User: The target is holo-(acyl carrier protein) synthase 2 from an unclassified Alistipes: MDRRLIVEPLLPEADALRAVKAADRIASASFAPSRRREYLSWRAIVYRELGPVAIRYAACGAPYLADRPDVCIGVSHGAGRAAVALSDRPCAVDIERYDRDFARVVPRYLTLAERSLGEADPRFGAAAWCAKEVLCKLSGRQGLSLTRDLHLTASGDGWIEGCVGDGEPIRLSVRDLGDAAVVWYL

The starting minibinder is: MDIDEILAQPEPHPLKFILDLRLLFADDIDDDEDPDAVQRRFQAEYAEYAALATDEERRAFLEELQRR

Modelled complex:
């Protein structure tokens, strides 16, 4: 199967309800409207791409496709969008809007050296957070320290490199959506 | 950042929740506090939050955290 990243605006609820399984409509019936809309929108993307596959959750909370073990999935939502990564190998995606106060929290998740990778770019805090979240998702590990275990080692136009612990750095793709960053690995 | 944005996440991920708590409580965290200790505290709070069955329970939990 071809590796792909899909990033799309959330569907209006009526459209999302028509695009998912009956079980999804039942499961989300008690959700607050914005939660329901996000829940249904990424499922609609998956079903459009793969048909009505069986979405389940691992113990760690990550979704997987029970009837398509040959397909790995990553999911994120934010900034009025759903993001879905599909691959024949472990993949991940994260999206964060820039209109959050990252400057106040950057020292909690980036070392001084990592902050220097972004220089004065006000968008770097969001992209760097997304990069650490992608590394964490790809590792499948819990309890990793944001500053001692998750490392960003380099960055450039459209990419951030990083690693977990002493592992080899991998290159993550970065895209500026105007109001948000999306970071992924396929 | 507000509680409504946190509640809008259908399947909260541990790191996303930790980011949301850091942003929600940024004024309440001492700059001298060990970042790993703060992270462990928020991971424990994620575990409680994720175990709650309803949006009403989750909102009450977040409102209680805000009052602490």
């Amino acid at each position: 199967m071809d590796r792909r990243l899909i990033v799309e605006p959330l569907l209006p609820e009526a459209d999302a309800l028509r695009a998912v399984k009956a079980a999804d409509r039942i499961a989300s019936a008690s959700f607050a409207p914005s939660r329901r809309r996000e829940y249904l929108s990424w499922r609609a993307i998956v079903y459009r791409e793969l048909g009505p596959v069986a979405i389940r959750y691992a113990a760690c909370g990550a979704p997987y496709l029970a009837d398509r073990p040959d397909v790995c999935i990553g999911v994120s939502h934010g900034a009025g969008r759903a993001a879905v990564a599909l691959s024949d190998r472990p993949c991940a995606v994260d999206i964060e809007r820039y209109d959050r106060d990252f400057a106040r929290v950057v020292p909690r998740y980036l070392t001084l050296a990592e902050r220097s990778l972004g220089e004065a770019d006000p968008r770097f805090g969001a992209a760097a957070w997304c990069a650490k979240e992608v590394l964490c998702k790809l590792s499948g590990r819990q309890g990793l320290s944001l500053t001692r275990d998750l490392h960003l080692t380099a960055s450039g136009d459209g990419w951030i490199e990083g690693c977990v612990g002493d592992g080899e750095p991998i290159r993550l793709s970065v895209r500026d959506l105007g109001d948000a960053a999306v970071v992924w690995y396929l | 950042m507000d509680i409504d944005e946190i509640l809008a996440q259908p399947e909260p991920h541990p790191l996303k929740f930790i980011l949301d708590l850091r942003l929600l409580f940024a004024d309440d965290i001492d700059d001298d506090e060990d970042p790993d200790a703060v992270q462990r505290r928020f991971q424990a709070e994620y575990a409680e939050y994720a175990a709650l069955a309803t949006d009403e329970e989750r909102r009450a939990f977040l409102e209680e955290l805000q009052r602490r």

What is the site like?

Advisor: It is rich in arginines, including target Arg35, Arg100, Arg108 and Arg148. It also has acidic Asp94 and Glu96, and a nonpolar patch of Phe102, Val105, Trp129 and Leu146. All structures and effects of sequence changes here are inferred by computation, not measured. Each design is compared with the reference, the best so far.

User: Binder Leu19 rests against target Glu96, Phe102 and Trp129, and binder Asp20 pairs with target Arg100. If we make L19M+D20E, do we lose affinity?

Advisor: Yes, predicted affinity falls, and no reliable pose emerges. Flexible methionine may fill the aromatic patch less well, though either change could be responsible.

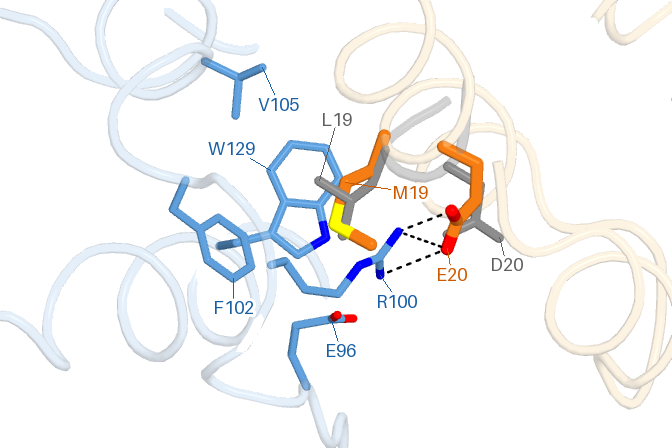
L19M+D20E near target Arg100, Phe102 and Trp129, with old side chains gray, new ones orange and target residues blue. Throughout, dashed lines are the polar contacts of just the one model drawn; only those that persist from model to model count as bonds in the text.

User: Binder Ala8, Asp20 and Ala26 contact target Ser34, Arg100 and Arg104, respectively. Is A8D+D20E+A26Q likely to make the binder stickier?

Advisor: No, likely much less sticky, with its placement uncertain. Larger polar groups may not fit where the alanines sit.

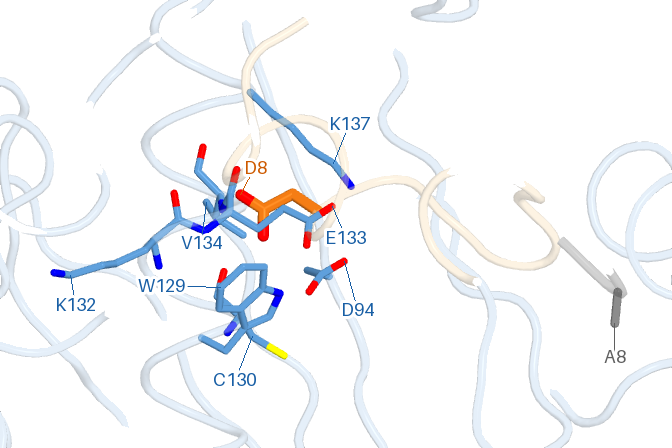
A8D laid onto the earlier pose, with target Asp94, Trp129 and Glu133.

User: Binder Leu7 grazes target Arg35, while Leu15 nestles against target Glu133, Cys136 and Leu146. Does L7V+L15A bind more tightly or more loosely?

Advisor: Far more loosely, the prediction says, with no dependable pose. Both side chains shrink, but I suspect the gap left by the better-buried Leu15.

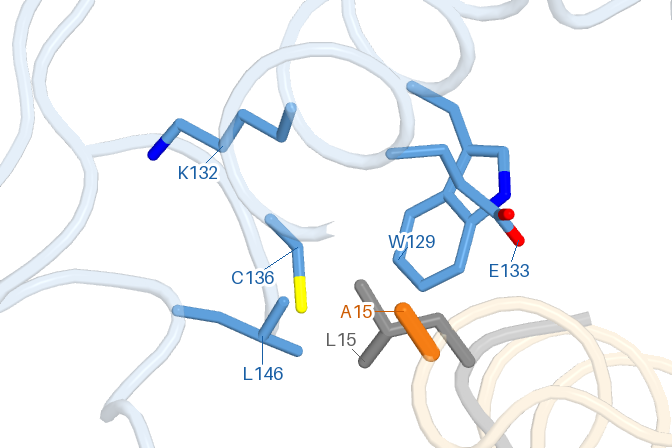
L15A beside target Glu133, Cys136 and Leu146.

User: Binder Glu11 pairs with target Arg43 and hydrogen-bonds to target Tyr57. How would E11R+L15H, which also replaces that buried leucine, change engagement?

Advisor: Predicted engagement weakens greatly, and the pose is unresolved. Arginine could repel target Arg43, and histidine may be too polar for the leucine's pocket.

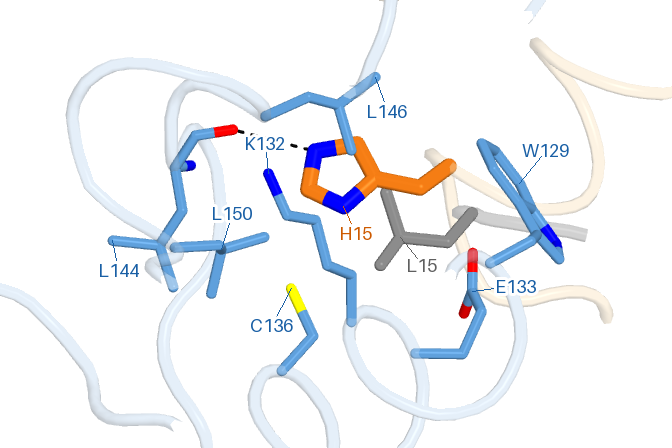
L15H among target Trp129, Cys136 and Leu146.

User: Binder Asp55, in the fourth helix, forms a salt bridge with target Arg35 and hydrogen-bonds to target Ala32's backbone. Does D55S cost affinity?

Advisor: Yes, predicted affinity falls sharply, with no trustworthy pose. Serine can hydrogen-bond but has no charge, so the salt bridge probably matters.

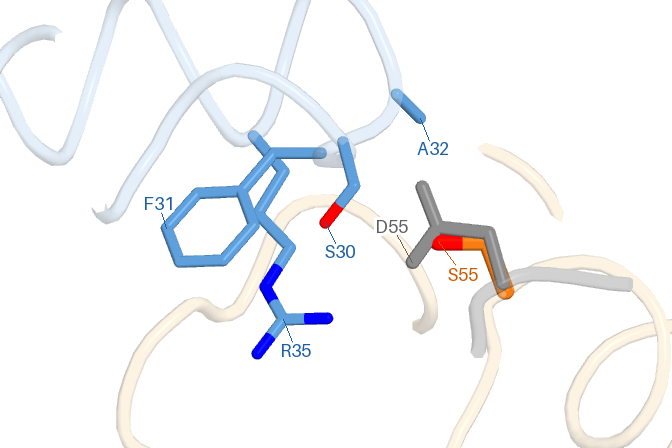
D55S near target Ala32 and Arg35.

User: Is D55I, replacing the same partner of target Arg35, likely to be stickier?

Advisor: No, likely far less sticky, again without a settled pose. Neither a small polar nor a nonpolar side chain substitutes, which suggests a need for negative charge.

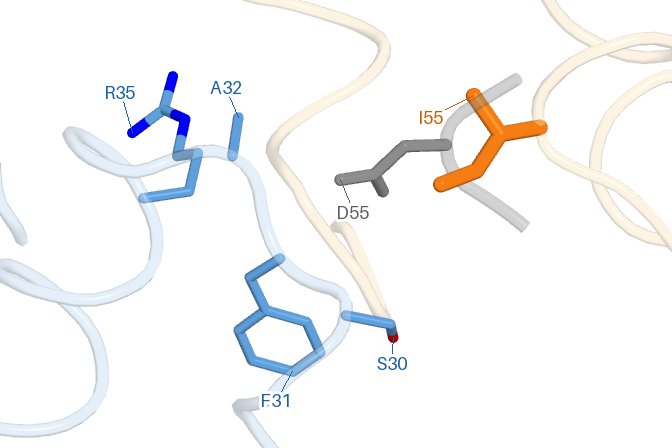
D55I near target Ala32 and Arg35.

User: Binder His13, in the loop before the second helix, leans on target Lys137. Does H13E bind more tightly or more loosely?

Advisor: More tightly, by prediction, so it becomes the reference. Glu13 forms a salt bridge with target Lys137, which apparently outweighs having target Glu133's like charge nearby.

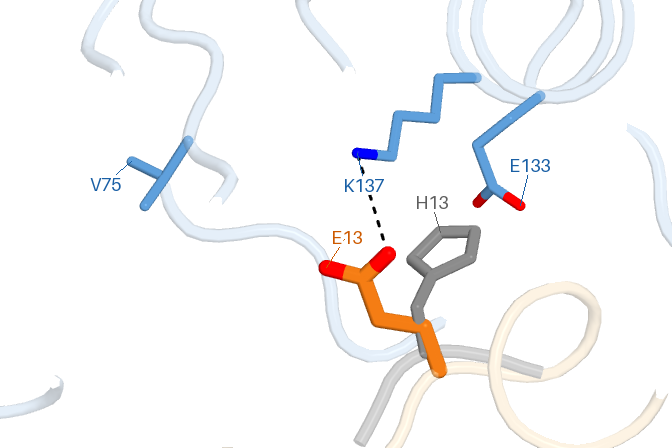
H13E beside target Glu133 and Lys137.

User: Binder Glu5 pairs with target Arg97, and Ile29 lies against target Arg108, with a backbone hydrogen bond. How would E5D+I29Y change engagement?

Advisor: It weakens modelled engagement. Tyr29 still touches and hydrogen-bonds to target Arg108, but Asp5 loses the salt bridge, perhaps because it is too short. Binder Leu19 also loses contact with target Glu96.

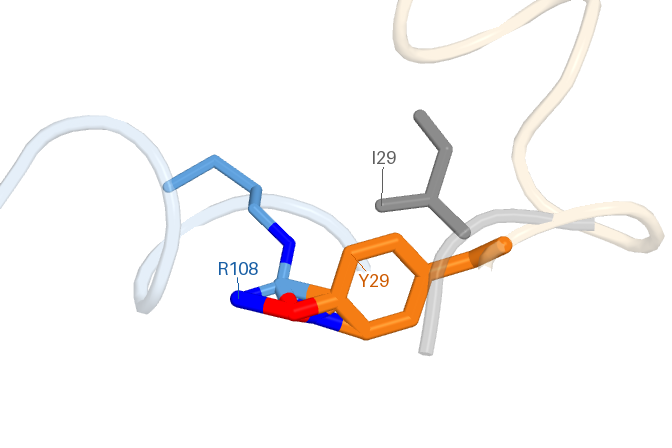
I29Y beside target Arg108.

User: Binder Lys16 bridges target Asp94 and Glu96 and hydrogen-bonds to target Ile95's backbone. Ile18 has no steady contact, and Asp55 holds target Arg35. Do we lose affinity with K16P+I18Q+D55S?

Advisor: Yes, a large loss is predicted, with no reliable pose. D55S is already costly alone, and proline probably compounds it by removing lysine's charge and straining the second helix.

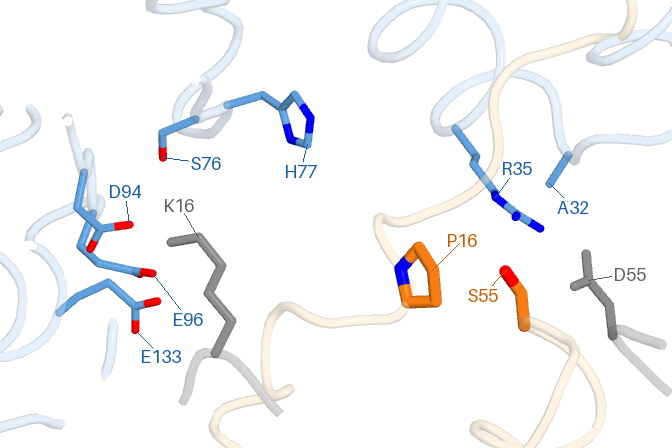
K16P and D55S laid onto the earlier pose, with target Arg35, Asp94 and Glu96.

User: Binder Glu13 pairs with target Lys137, Leu23 touches target Arg100, Asp101 and Val105, and Ile29 touches target Arg108. Is E13I+L23F+I29V likely to be stickier?

Advisor: No, likely much less sticky. The binder shifts, Ile13 has no steady partner, and Val29 touches target Arg108 without the hydrogen bond. Phe23 now meets target Arg108, Trp129 and Leu146, so its ring may be too bulky for the leucine's spot.

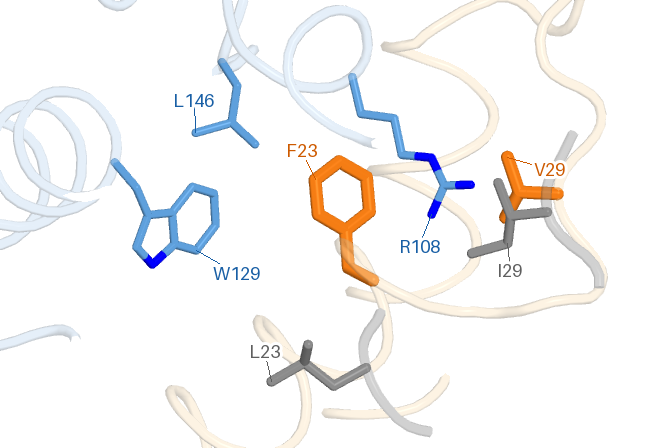
L23F and I29V near target Arg108, Trp129 and Leu146, with the old binder laid onto the new pose.

User: Binder Pro14 brushes target Gln142, and Ile29 sits against target Arg108. Is P14E+I29K tighter or looser?

Advisor: Much looser in the prediction, with its position uncertain. Lysine could repel target Arg108, and losing proline may unsettle the start of the second helix.

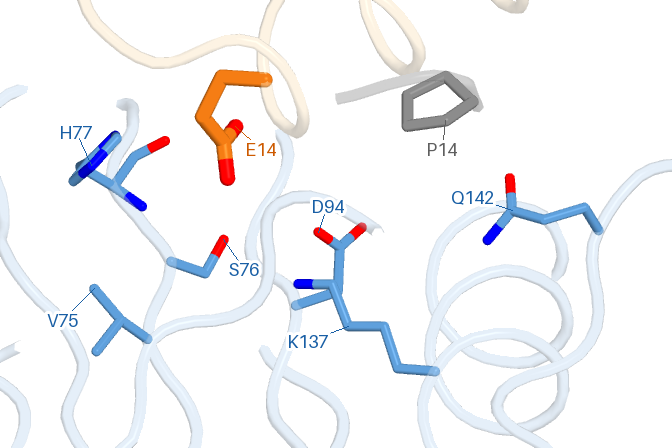
P14E laid onto the earlier pose, near target Lys137 and Gln142.

User: How would I29D+E45D change engagement? Binder Ile29 again contacts target Arg108, while Glu45 has no lasting partner.

Advisor: It strengthens predicted engagement, and both changes join the reference. Asp29 gives up the backbone hydrogen bond but forms a salt bridge with target Arg108. That is the likelier cause, since Asp45 makes no steady contact.

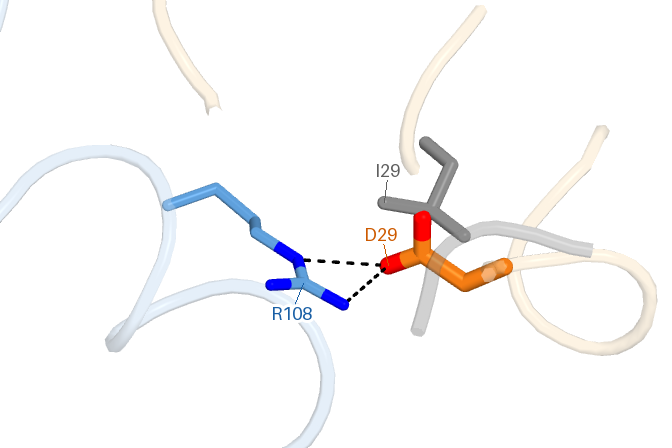
I29D beside target Arg108.

User: Binder Arg58 sits close to the like charge of target Arg35. If we make R58I, do we lose affinity?

Advisor: Yes, predicted affinity drops steeply, and no dependable pose remains. The contacts don't explain this, since removing a repulsion should help. The arginine may support the binder's own fold.

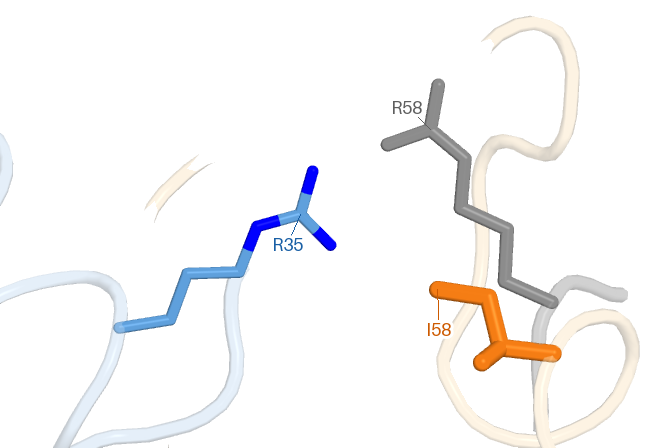
R58I near target Arg35.

User: Binder Asp20 pairs with target Arg100, Arg22 lies against target Val105 and the like-charged Arg108, and Leu65 has no steady contact. Is D20E+R22F+L65I likely to be stickier?

Advisor: Yes, likely stickier, and all three carry forward. Glu20 keeps its salt bridge, and Ile65 stays clear of the target. Phe22 retains both neighbours and adds target Trp129 and Leu146, plausibly trading repulsion for nonpolar packing, though its effect isn't isolated. Elsewhere, binder Asp34 gains a salt bridge to target Arg148, while binder Glu11 and Asp31 each lose one.

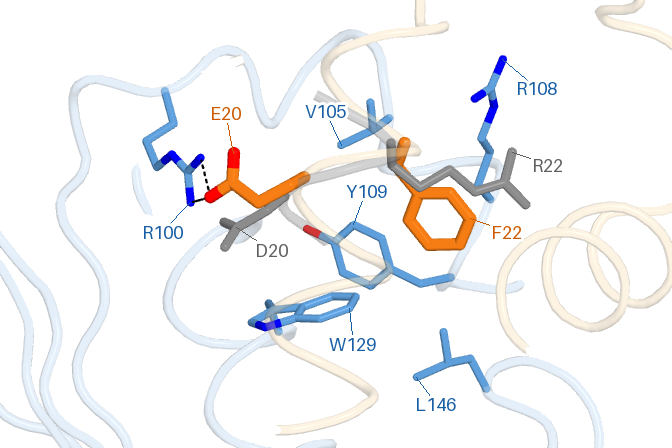
R22F and D20E with target Arg100, Arg108, Trp129 and Leu146.

User: Binder Glu5 pairs with target Arg97, Lys16 with target Asp94 and Glu96, and Leu19 touches target Glu96, Phe102 and Trp129. Does E5Y+K16F+L19V bind more tightly or more loosely?

Advisor: It is expected to bind far more loosely. Tyr5 merely rests on target Arg97 and Arg100, Phe16 makes only a backbone hydrogen bond to target Glu133, and Val19 reaches only target Trp129. Lost salt bridges and thinner packing probably both contribute.

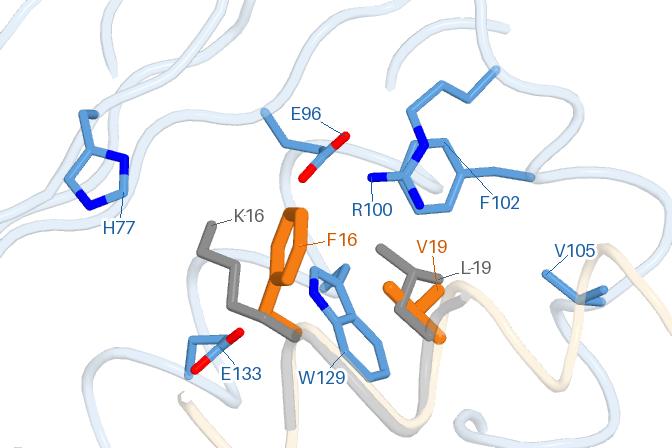
K16F and L19V near target Glu96, Phe102, Trp129 and Glu133.

User: Binder Phe25 skims target Arg108, Phe42 has no steady contact, and Asp55 pairs with target Arg35. How would F25L+F42S+D55S change engagement?

Advisor: Predicted engagement weakens. Leu25 still skims target Arg108, and neither serine holds the target. Binder Glu5 and Pro10 also lose contacts. The missing Asp55 charge fits the earlier losses, though removing phenylalanines could also loosen the fold.

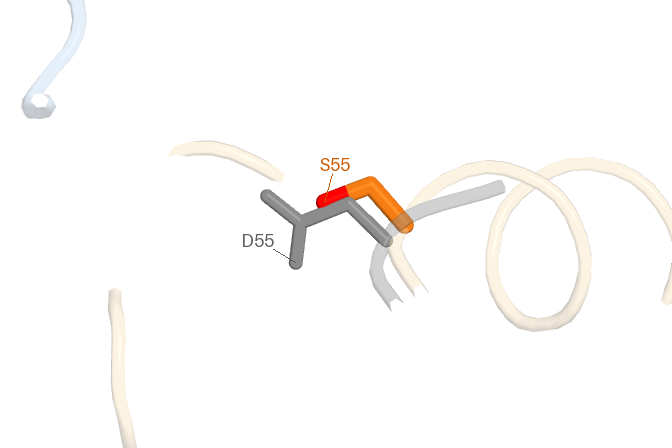
D55S, with the old binder laid onto the new pose and no target residue close enough to draw.

User: Binder Leu15 now touches target Trp129, Glu133, Cys136 and Leu146, while Phe42 has no lasting partner. Does L15H+F42Q cost affinity?

Advisor: Yes, predicted affinity falls greatly. His15 hydrogen-bonds to target Asp94 and Glu133 but leaves target Cys136 and Leu146, and Gln42 makes no steady contact. Polar bonds seem a poor substitute for leucine's packing, although Gln42 may share the blame.

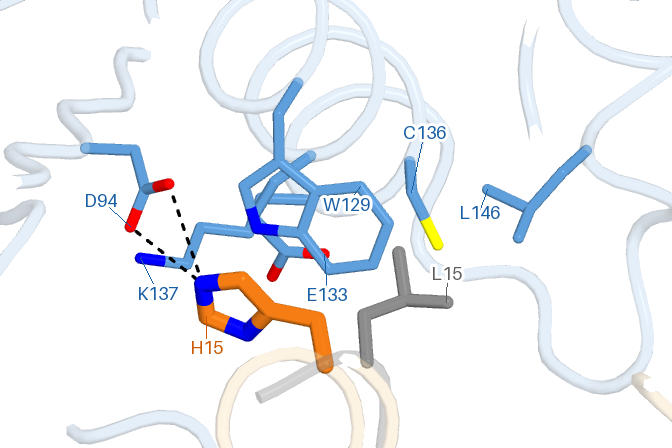
L15H with target Asp94, Glu133, Cys136 and Leu146.

User: Binder Ala8 touches target Ser34 and Arg35, Glu20 pairs with target Arg100, and Ala37 has no steady contact. Is A8S+E20F+A37D likely to be stickier?

Advisor: No, likely about unchanged, so the reference stays. Ser8 still touches target Arg35 and hydrogen-bonds to target Glu38, while Phe20 and Asp37 have no steady partners. Binder Glu5 picks up target Arg100, perhaps offsetting the lost salt bridge.

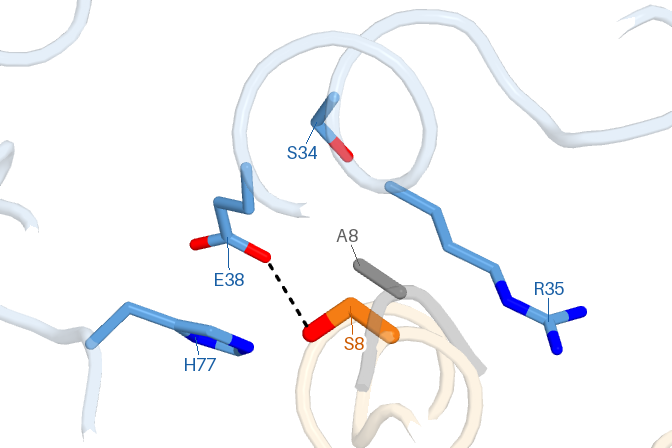
A8S near target Ser34, Arg35 and Glu38.

User: Which design is best overall?

Advisor: The one with H13E+D20E+R22F+I29D+E45D+L65I, predicted to bind far better than the start, with a confidently modelled interface: MDIDEILAQPEPEPLKFILELFLLFADDDDDDEDPDAVQRRFQADYAEYAALATDEERRAFLEEIQRR

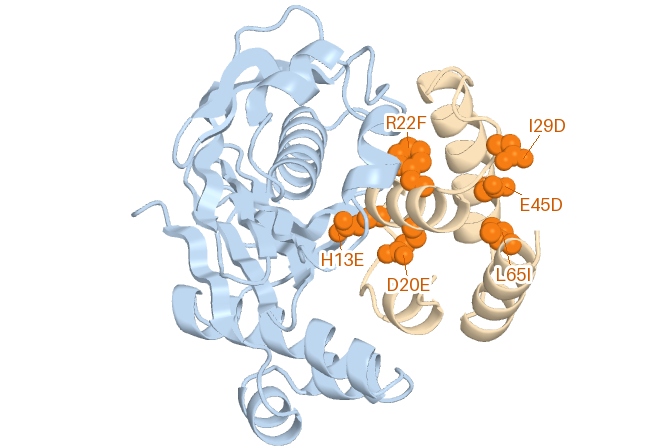
The final complex, with the target pale blue, the binder pale orange and side chains that differ from the start as orange spheres.

User: What does this target want from a binder?

Advisor: The predictions favor a nonpolar centre on the binder's second helix: Leu15, Leu19, Phe22 and Leu23 covering target Phe102, Val105, Trp129, Cys136 and Leu146. Beside it, binder Lys16 supplies a positive charge for target Asp94 and Glu96.

Around that centre, they favor acids facing the target's arginines. Binder Asp55 with target Arg35 has the clearest support. Binder Glu5 meets target Arg97, Asp27 meets target Arg104, and Asp34 and Asp36 meet target Arg148, while binder Gln39 hydrogen-bonds to the target backbone. Acids at binder positions 13 and 29 accompany gains, though their salt bridges don't persist in the final model, and the acid at 20 seems replaceable.

The predictions disfavor removing Asp55 or Arg58. From combined changes, they also caution against shrinking the central leucines, making Leu15 polar, enlarging Leu23, replacing Lys16, or placing positive charges at binder positions 11 and 29.